The target is a bacterial protein containing a PTS EIIA type-2 domain, a fold known from the phosphotransferase system.

Target sequence: MRLSEMLKTNAINLRLKSRTKRDTLVEMVELLETGHGFNSQGEILDRVMRREAMMTTGIGNGVAIPHGKARSVDRMAAACGVAPEGIDFESEDGQPTYLFVLFVSPENAATLHVRVLANISRLLKEETVRKALREAKSPEAFLTVLQSAESAYIP

The starting design is a 66-residue minibinder: NLSKKEIQKLGFEIFEEIAKKISKIPDDDEETKEKIFKNAMKDYEKKLSEKDFEEVSRWVKRLVFH

The predicted pose of the binder on its target:
């Protein structure tokens, strides 16, 4: 399953307001829930926060991939955010994070969850992809860039 | 004697290989999932220092099982 298949333009925010790691996770989960019409009653945020506490999902090169498995979720869903000025996300390389890809999965999709995480990581290893996503001028442009990158790098 | 960045890079490469194999098995087959993880890490046990192997293994394990 491709990231673009899990994403809606309503779940893309090109200028995140948050300045801290915790507030960023809250903002990203709100973006996902609003964009996809979830009402998890706090479960998604709890699961994402617990996963993040185990080991940062700030993987370096300005990218973080917060994620979680939730019982109240019936399908794979994603949200994307850009913080143009960078956020201290406690990344493994000690650098600010500018590009955030949050995804959630149903509890019964463990194999698909692992595969989606690997695909996102593969896409975002490419500097040209990261730059194009950060420079997108609308959610629609962001999604187009993502789809093009998936065609190039995801079998 | 890998840097932190090199450990992350290697960890993601190993994770990608594991994820491809896991995608071919039933979602509830945790025993085969653990075997796939152990087999993938076996190739690195002699190639890395004990410290680097433990760090890479910890990184991969958290991505595969969490």
């Amino acid at each position: 399953m491709r990231l673009s298949e899990m994403l809606k333009t309503n779940a893309i925010n090109l200028r995140l307001k948050s300045r801290t790691k915790r507030d960023t996770l809250v903002e990203m989960v709100e973006l996902l829930e609003t964009g996809h019409g979830f009402n998890s009653q706090g479960e998604i945020l709890d699961r994402v926060m617990r996963r993040e506490a185990m080991m940062t999902t700030g993987i370096g090169n300005g990218v973080a991939i917060p994620h979680g498995k939730a019982r109240s979720v019936d399908r794979m869903a994603a949200a994307c955010g850009v913080a143009p000025e960078g956020i201290d996300f406690e990344s493994e390389d000690g650098q600010p994070t500018y590009l955030f890809v949050l995804f959630v999965s149903p509890e019964n999709a463990a194999t698909l969850h692992v595969r989606v995480l690997a695909n996102i990581s593969r896409l975002l290893k490419e500097e040209t992809v990261r730059k194009a996503l950060r420079e997108a001028k609308s959610p629609e442009a962001f999604l187009t860039v993502l789809q093009s990158a998936e065609s190039a790098y995801i079998p | 004697n890998l840097s932190k960045k090199e450990i992350q890079k290697l960890g993601f490469e190993i994770f990608e290989e594991i994820a491809k194999k896991i995608s071919k098995i039933p979602d509830d087959d945790e025993e085969t999932k653990e075997k796939i993880f152990k087999n993938a890490m076996k190739d690195y046990e002699k190639k890395l220092s004990e410290k680097d192997f433990e760090e890479v293994s910890r990184w991969v394990k958290r991505l595969v099982f969490h």

The site includes a target helix running through A110, V114, L117, A118 and R122, together with R51, M54, M55, I59, H67, K69 and the acidic loop residue E92. All structures and binding outcomes here are computed predictions, not measurements. Replacements are always in the binder, and target residues are marked as such.

## Variant 1

Does F15->M make binding tighter, looser or the same?

Result: Looser, by prediction. In helix 1, F15 rests against target V114, L117 and A118. A flexible methionine may cover this nonpolar patch less well, but the variant cannot be placed reliably. The starting design stays.

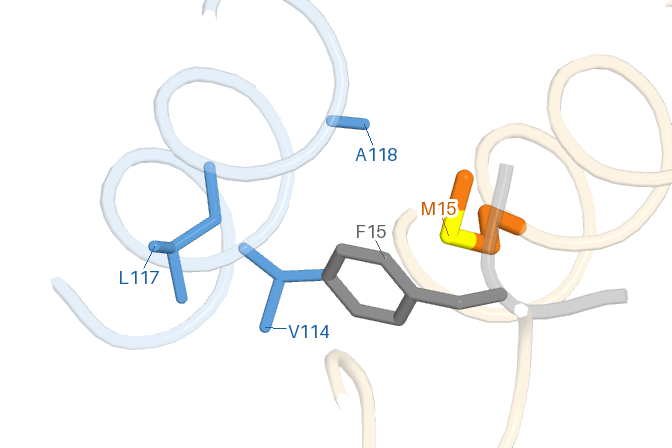
F15->M near target V114, L117 and A118, with the old side chain gray, the new one orange and target residues blue. Here and below, any dashes link polar atoms that lie close in one sampled model; the text follows the consensus of the predictions, so the two can differ.

## Variant 2

What is the binding consequence of F15->R/E16->D/A19->S/W59->D?

Result: Decline, as modelled. The set alters F15's nonpolar contact, E16's salt bridge to target R122, the marginal A19 and W59's contact with target E92. With no dependable pose, no single replacement can be blamed. None is kept.

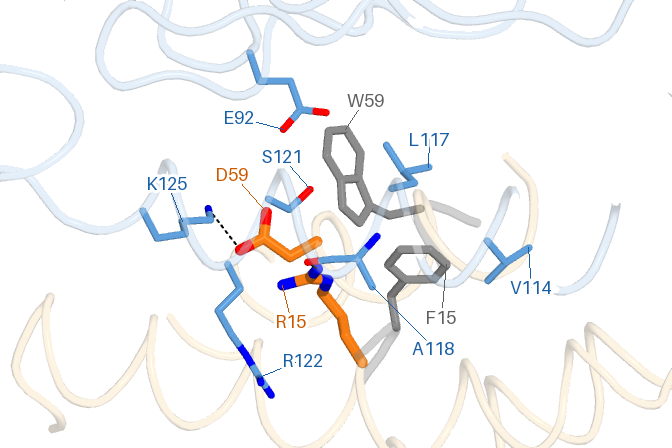
F15->R and W59->D, with target E92, V114, L117 and A118.

## Variant 3

What does Q8->K/E13->L/S23->I/D27->G do to affinity?

Result: Nothing meaningful is predicted. Originally, D27 hydrogen-bonds to target T111, Q8 and S23 only graze the target, and E13 makes no lasting contact. The variant's placement is uncertain, so this is weak evidence of tolerance. The starting design remains.

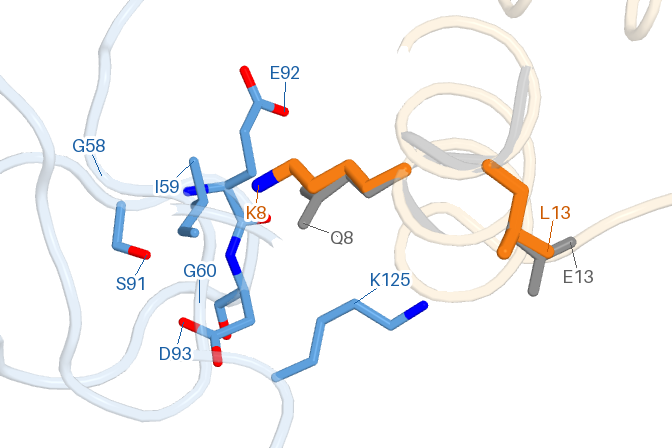
Q8->K and E13->L laid onto the earlier pose, with target I59, E92 and K125.

## Variant 4

Would I regret ordering F12->Q, binding-wise?

Result: Not really; predicted binding is unchanged. F12 in helix 1 lies against target I59 and S121. Glutamine loses the former and hydrogen-bonds to the latter, perhaps an even trade. F12 is retained.

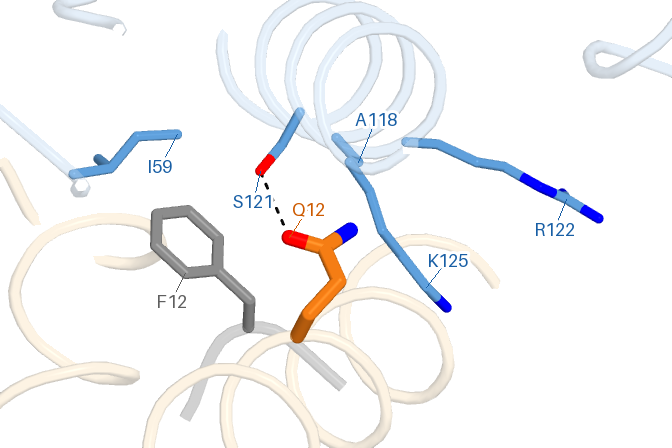
F12->Q beside target I59 and S121.

## Variant 5

What is the verdict on W59->R: tighter, looser or the same?

Result: Tighter, in the model. W59 in helix 3 leans on target E92, whereas arginine forms a salt bridge with it. A positive charge probably suits this carboxylate better, although binder K33 now sits near the like-charged target K69. W59->R is carried forward.

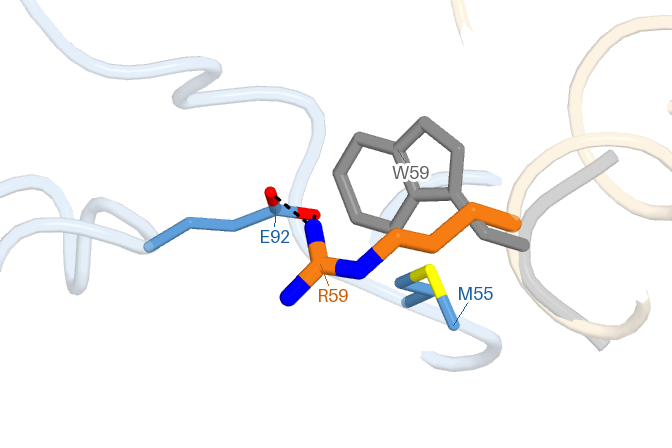
W59->R with target M55 and E92.

## Variant 6

Which word describes the effect of F15->T/I25->T/L63->Y/H66->W on binding?

Result: Decline, and the predicted drop is large. In the best design so far, F15 and L63 both meet target L117, I25 brushes target T111, and H66 touches target R51 and M54 while its backbone hydrogen-bonds to target R51 and H67. Disturbing several contacts together may be too much, but no trustworthy pose shows how. The set is dropped.

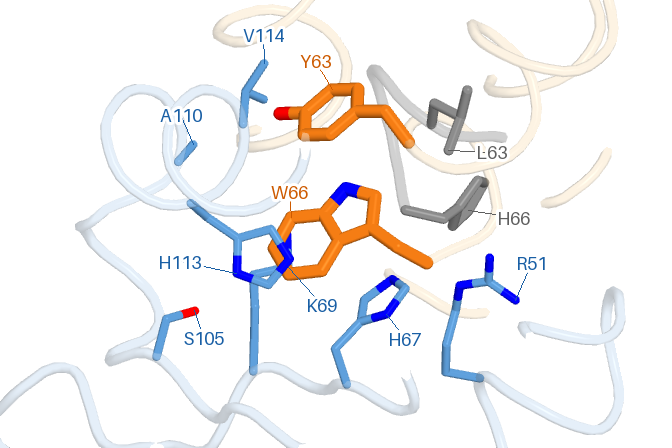
H66->W and L63->Y, with target R51, H67, K69 and V114.

## Variant 7

How does E16->Q affect affinity?

Result: It raises predicted affinity greatly. The salt bridge to target R122 becomes a hydrogen bond, and glutamine also contacts target A118 and bonds to its backbone. An amide can donate a hydrogen bond to a backbone carbonyl, which a carboxylate cannot, and this may contribute. Elsewhere, L63 reaches target M55 and the F65 backbone bonds to target K69. The replacement is kept.

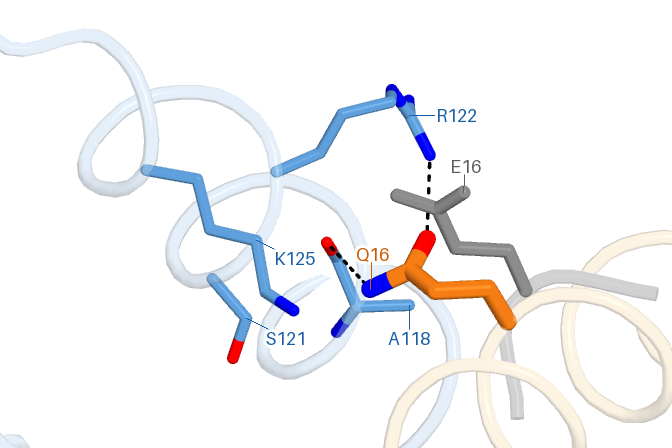
E16->Q with target A118 and R122.

## Variant 8

Is R62->I an order I would regret?

Result: No, it is expected to improve binding greatly. R62 in helix 3 touches target M54 and M55. Isoleucine keeps both and adds target R51, although the H66 backbone loses its bond to that residue. A nonpolar side chain plausibly suits the methionines and avoids a positive charge near the target arginine. I62 joins the best design so far.

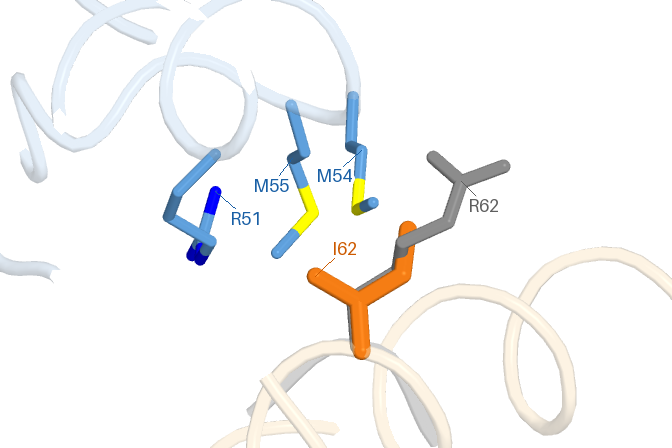
R62->I with target R51, M54 and M55.

## Variant 9

Is binding tighter, looser or the same with Q16->Y?

Result: The same, as computed. Tyrosine lies along target A118, R122 and K125 and hydrogen-bonds to target S121, possibly compensating for glutamine's lost bonds. Shifts elsewhere, including a salt bridge from K4 to target E92, bring no net gain. Q16 stays.

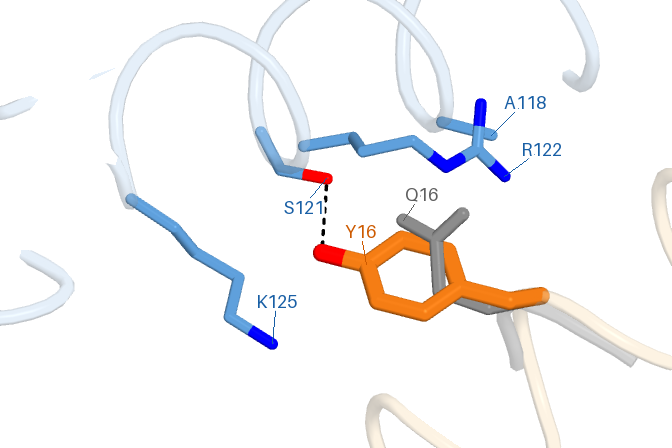
Q16->Y with target A118, S121, R122 and K125.

## Variant 10

What binding change follows H66->S?

Result: None is predicted. Both histidine and serine touch target M54 from the binder's last position, suggesting that the ring is dispensable. The replacement is not adopted.

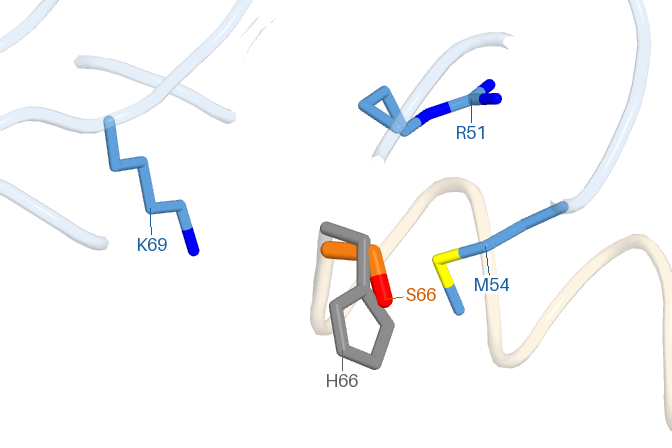
H66->S near target R51, M54 and K69.

## Variant 11

What does L63->W do to affinity?

Result: It lowers modelled affinity. L63 in helix 3 touches target M55, while tryptophan also reaches target I59, H67 and L117, and new hydrogen bonds appear elsewhere. These added contacts do not explain the loss; the bulky ring may crowd the site. Leucine stays.

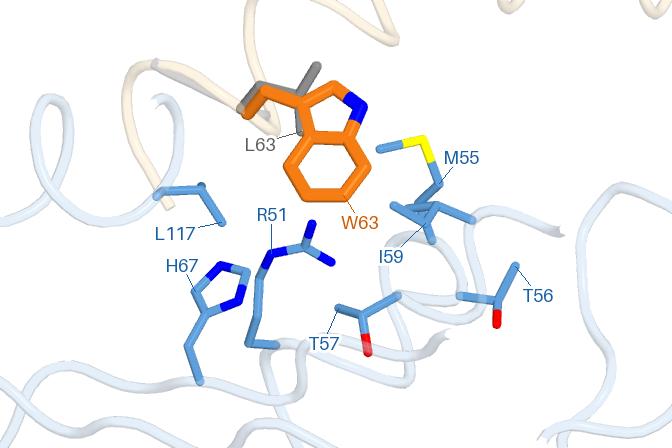
L63->W among target M55, I59, H67 and L117.

## Variant 12

Would I regret choosing R59->Y?

Result: Probably; predicted binding gets worse. Tyrosine still touches target M55, but trades the salt bridge with target E92 for packing and a hydrogen bond. Q8 also loses its bond to the backbone of target I59. Since arginine outperforms both aromatic residues here, charge seems to matter. R59 is retained.

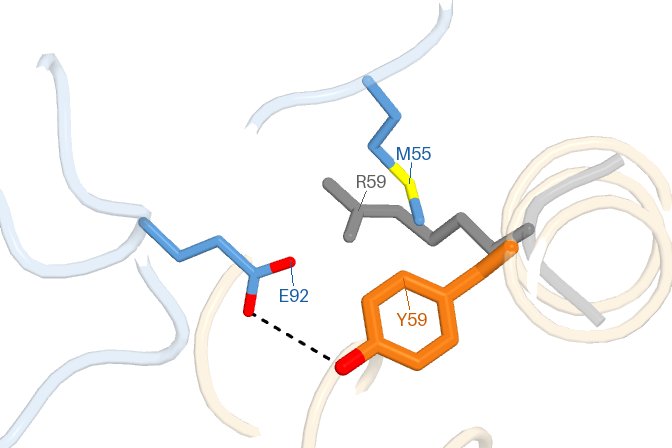
R59->Y with target M55 and E92.

## Variant 13

Tighter, looser or the same: where does K38->N leave binding?

Result: The same, by prediction. Neither residue at this helix 2 position steadily engages the target, which probably explains the indifference. K38 stays.

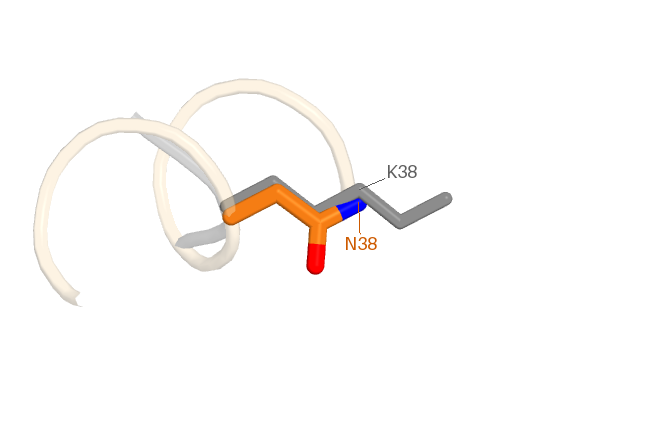
K38->N, with no target residue near enough to draw.

## Variant 14

What verdict sums up Q8->R/Q16->Y/I22->T/K33->L for binding?

Result: Improvement, as predicted. R8 exchanges glutamine's bond to the backbone of target I59 for a salt bridge with target E92. Y16 lies against target A118 and K125 and hydrogen-bonds to target S121. Position 22 shifts from target T111 and V114 to target R115. In helix 2, L33 removes a positive charge near target K69 and nestles against target A110, T111 and V114. The D27 backbone also gains bonds to the backbone of target A110 and T111.

Q16->Y alone is neutral, so the other replacements or their combination probably matter, but none is isolated. All four are carried forward.

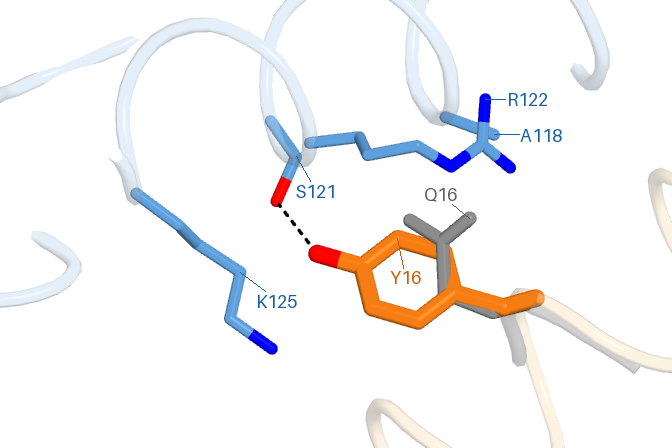
Q16->Y with target A118, S121, R122 and K125.

## Variant 15

What happens to affinity with L33->F?

Result: Predicted affinity falls. Phenylalanine meets the same target A110, T111 and V114, but P26 loses its backbone bond to target T111 and D27 loses contact with target L112. The larger ring may displace this binder loop. L33 stays.

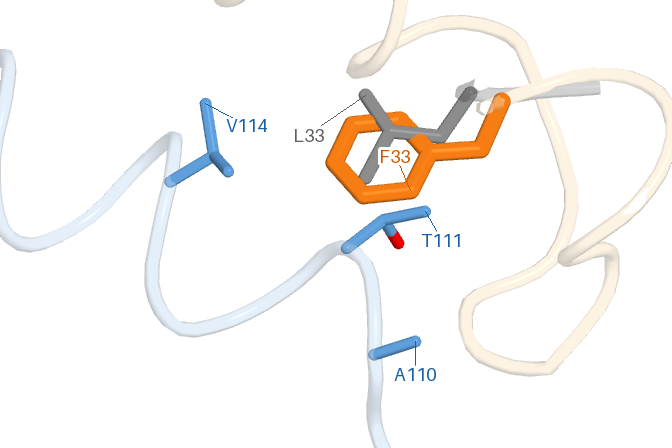
L33->F beside target A110, T111 and V114.

## Variant 16

Binding-wise, would E30->L be cause for regret?

Result: Not really; modelled binding holds steady. Either side chain touches target A110 from helix 2, so charge appears unimportant here. E30 is retained.

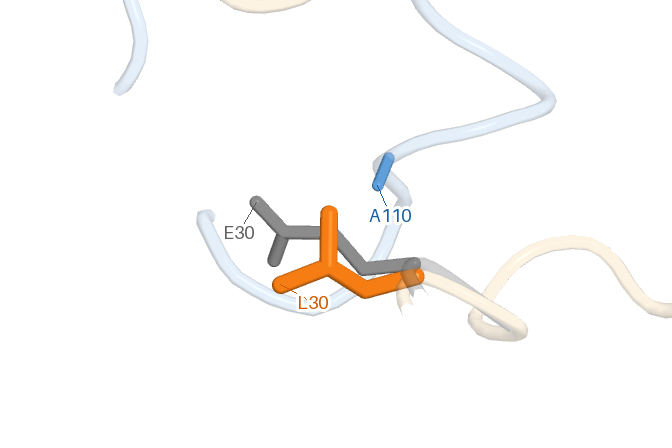
E30->L next to target A110.

## Variant 17

Does R8->A tighten binding, loosen it or leave it the same?

Result: The same, in the model. Alanine gives up the salt bridge and scarcely reaches target E92. R59 may satisfy that charge adequately, or a new bond from R58 to the backbone of target M54 may compensate. R8 stays.

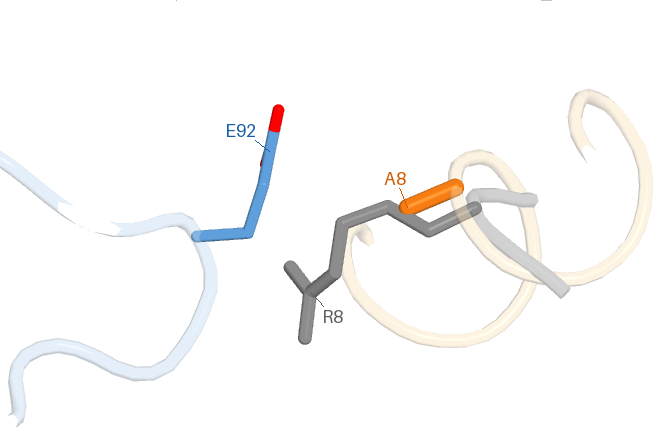
R8->A near target E92.

## Variant 18

What effect does Y16->I/I25->V/S57->K/V64->L have on binding?

Result: None, as computed. I16 keeps only target A118 among tyrosine's partners. V25 swaps contact with target T111 for a backbone bond to target R115, position 57 remains unengaged, and L64 meets target V114 more fully than valine. Gains and losses may cancel. The set is not kept.

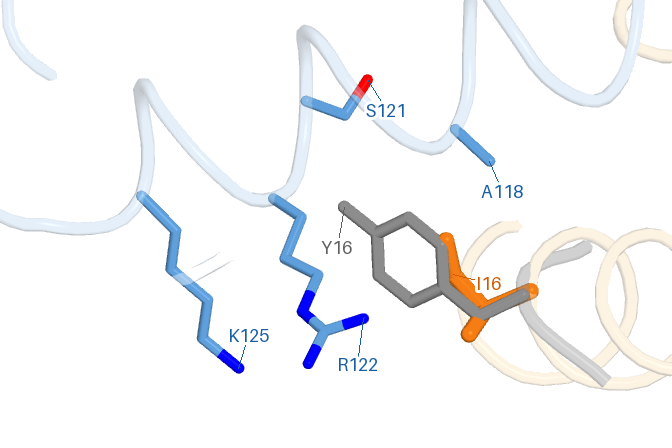
Y16->I with target A118, S121, R122 and K125.

## Variant 19

What does F15->V do to affinity?

Result: Nothing meaningful; predicted affinity holds. Valine loses target L117 and only skims target V114 and A118, while F12, A19 and T22 gain contacts with target S121, R115 and T111, respectively. This more developed interface may absorb a change at position 15 better than the starting design absorbs methionine. F15 stays.

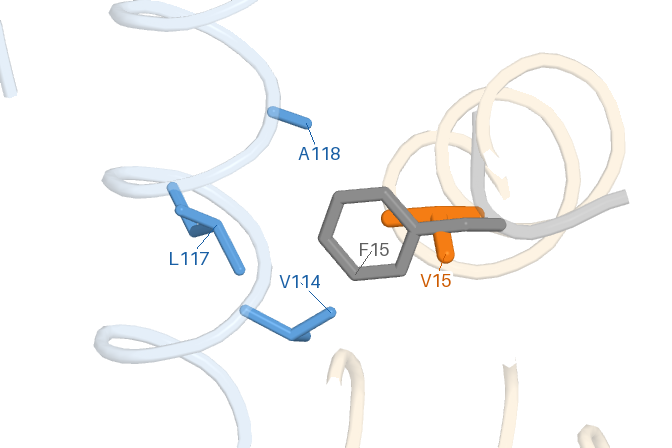
F15->V with target V114, L117 and A118.

## What the target wants

The best design overall is variant 14, predicted to bind far better than the start and with a confidently modelled interface. It carries Q8->R/E16->Y/I22->T/K33->L/W59->R/R62->I.

Final sequence: NLSKKEIRKLGFEIFYEIAKKTSKIPDDDEETLEKIFKNAMKDYEKKLSEKDFEEVSRRVKILVFH

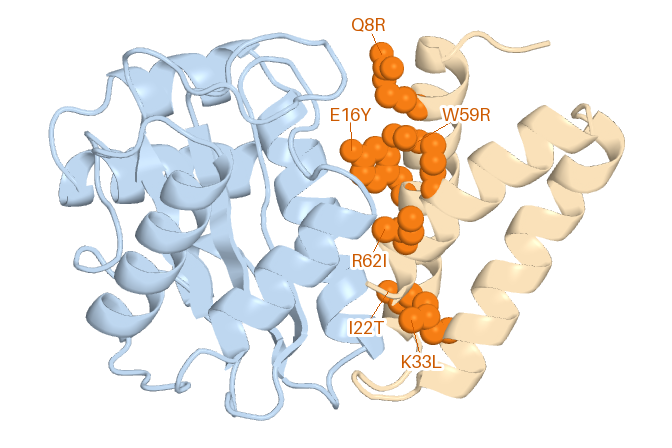
The final complex, with the target pale blue, the binder pale orange and side chains that differ from the start as orange spheres.

The predictions most clearly favor arginine at binder position 59 opposite target E92, nonpolar isoleucine at 62 against target R51, M54 and M55, and an uncharged residue at 16 beside target A118, where glutamine and tyrosine do equally well. They prefer leucine at 33, against target A110, T111 and V114, and at 63, against target M55, to the larger rings tried there. F15 covers the target's nonpolar helix patch, although valine is tolerated in the final design.

Binder positions 8, 12, 30, 38 and 66 each accept the single replacement tried. The predictions argue against glutamate at 16, arginine at 62, and aromatic side chains at 33, 59 or 63, even where a ring touches more of the target.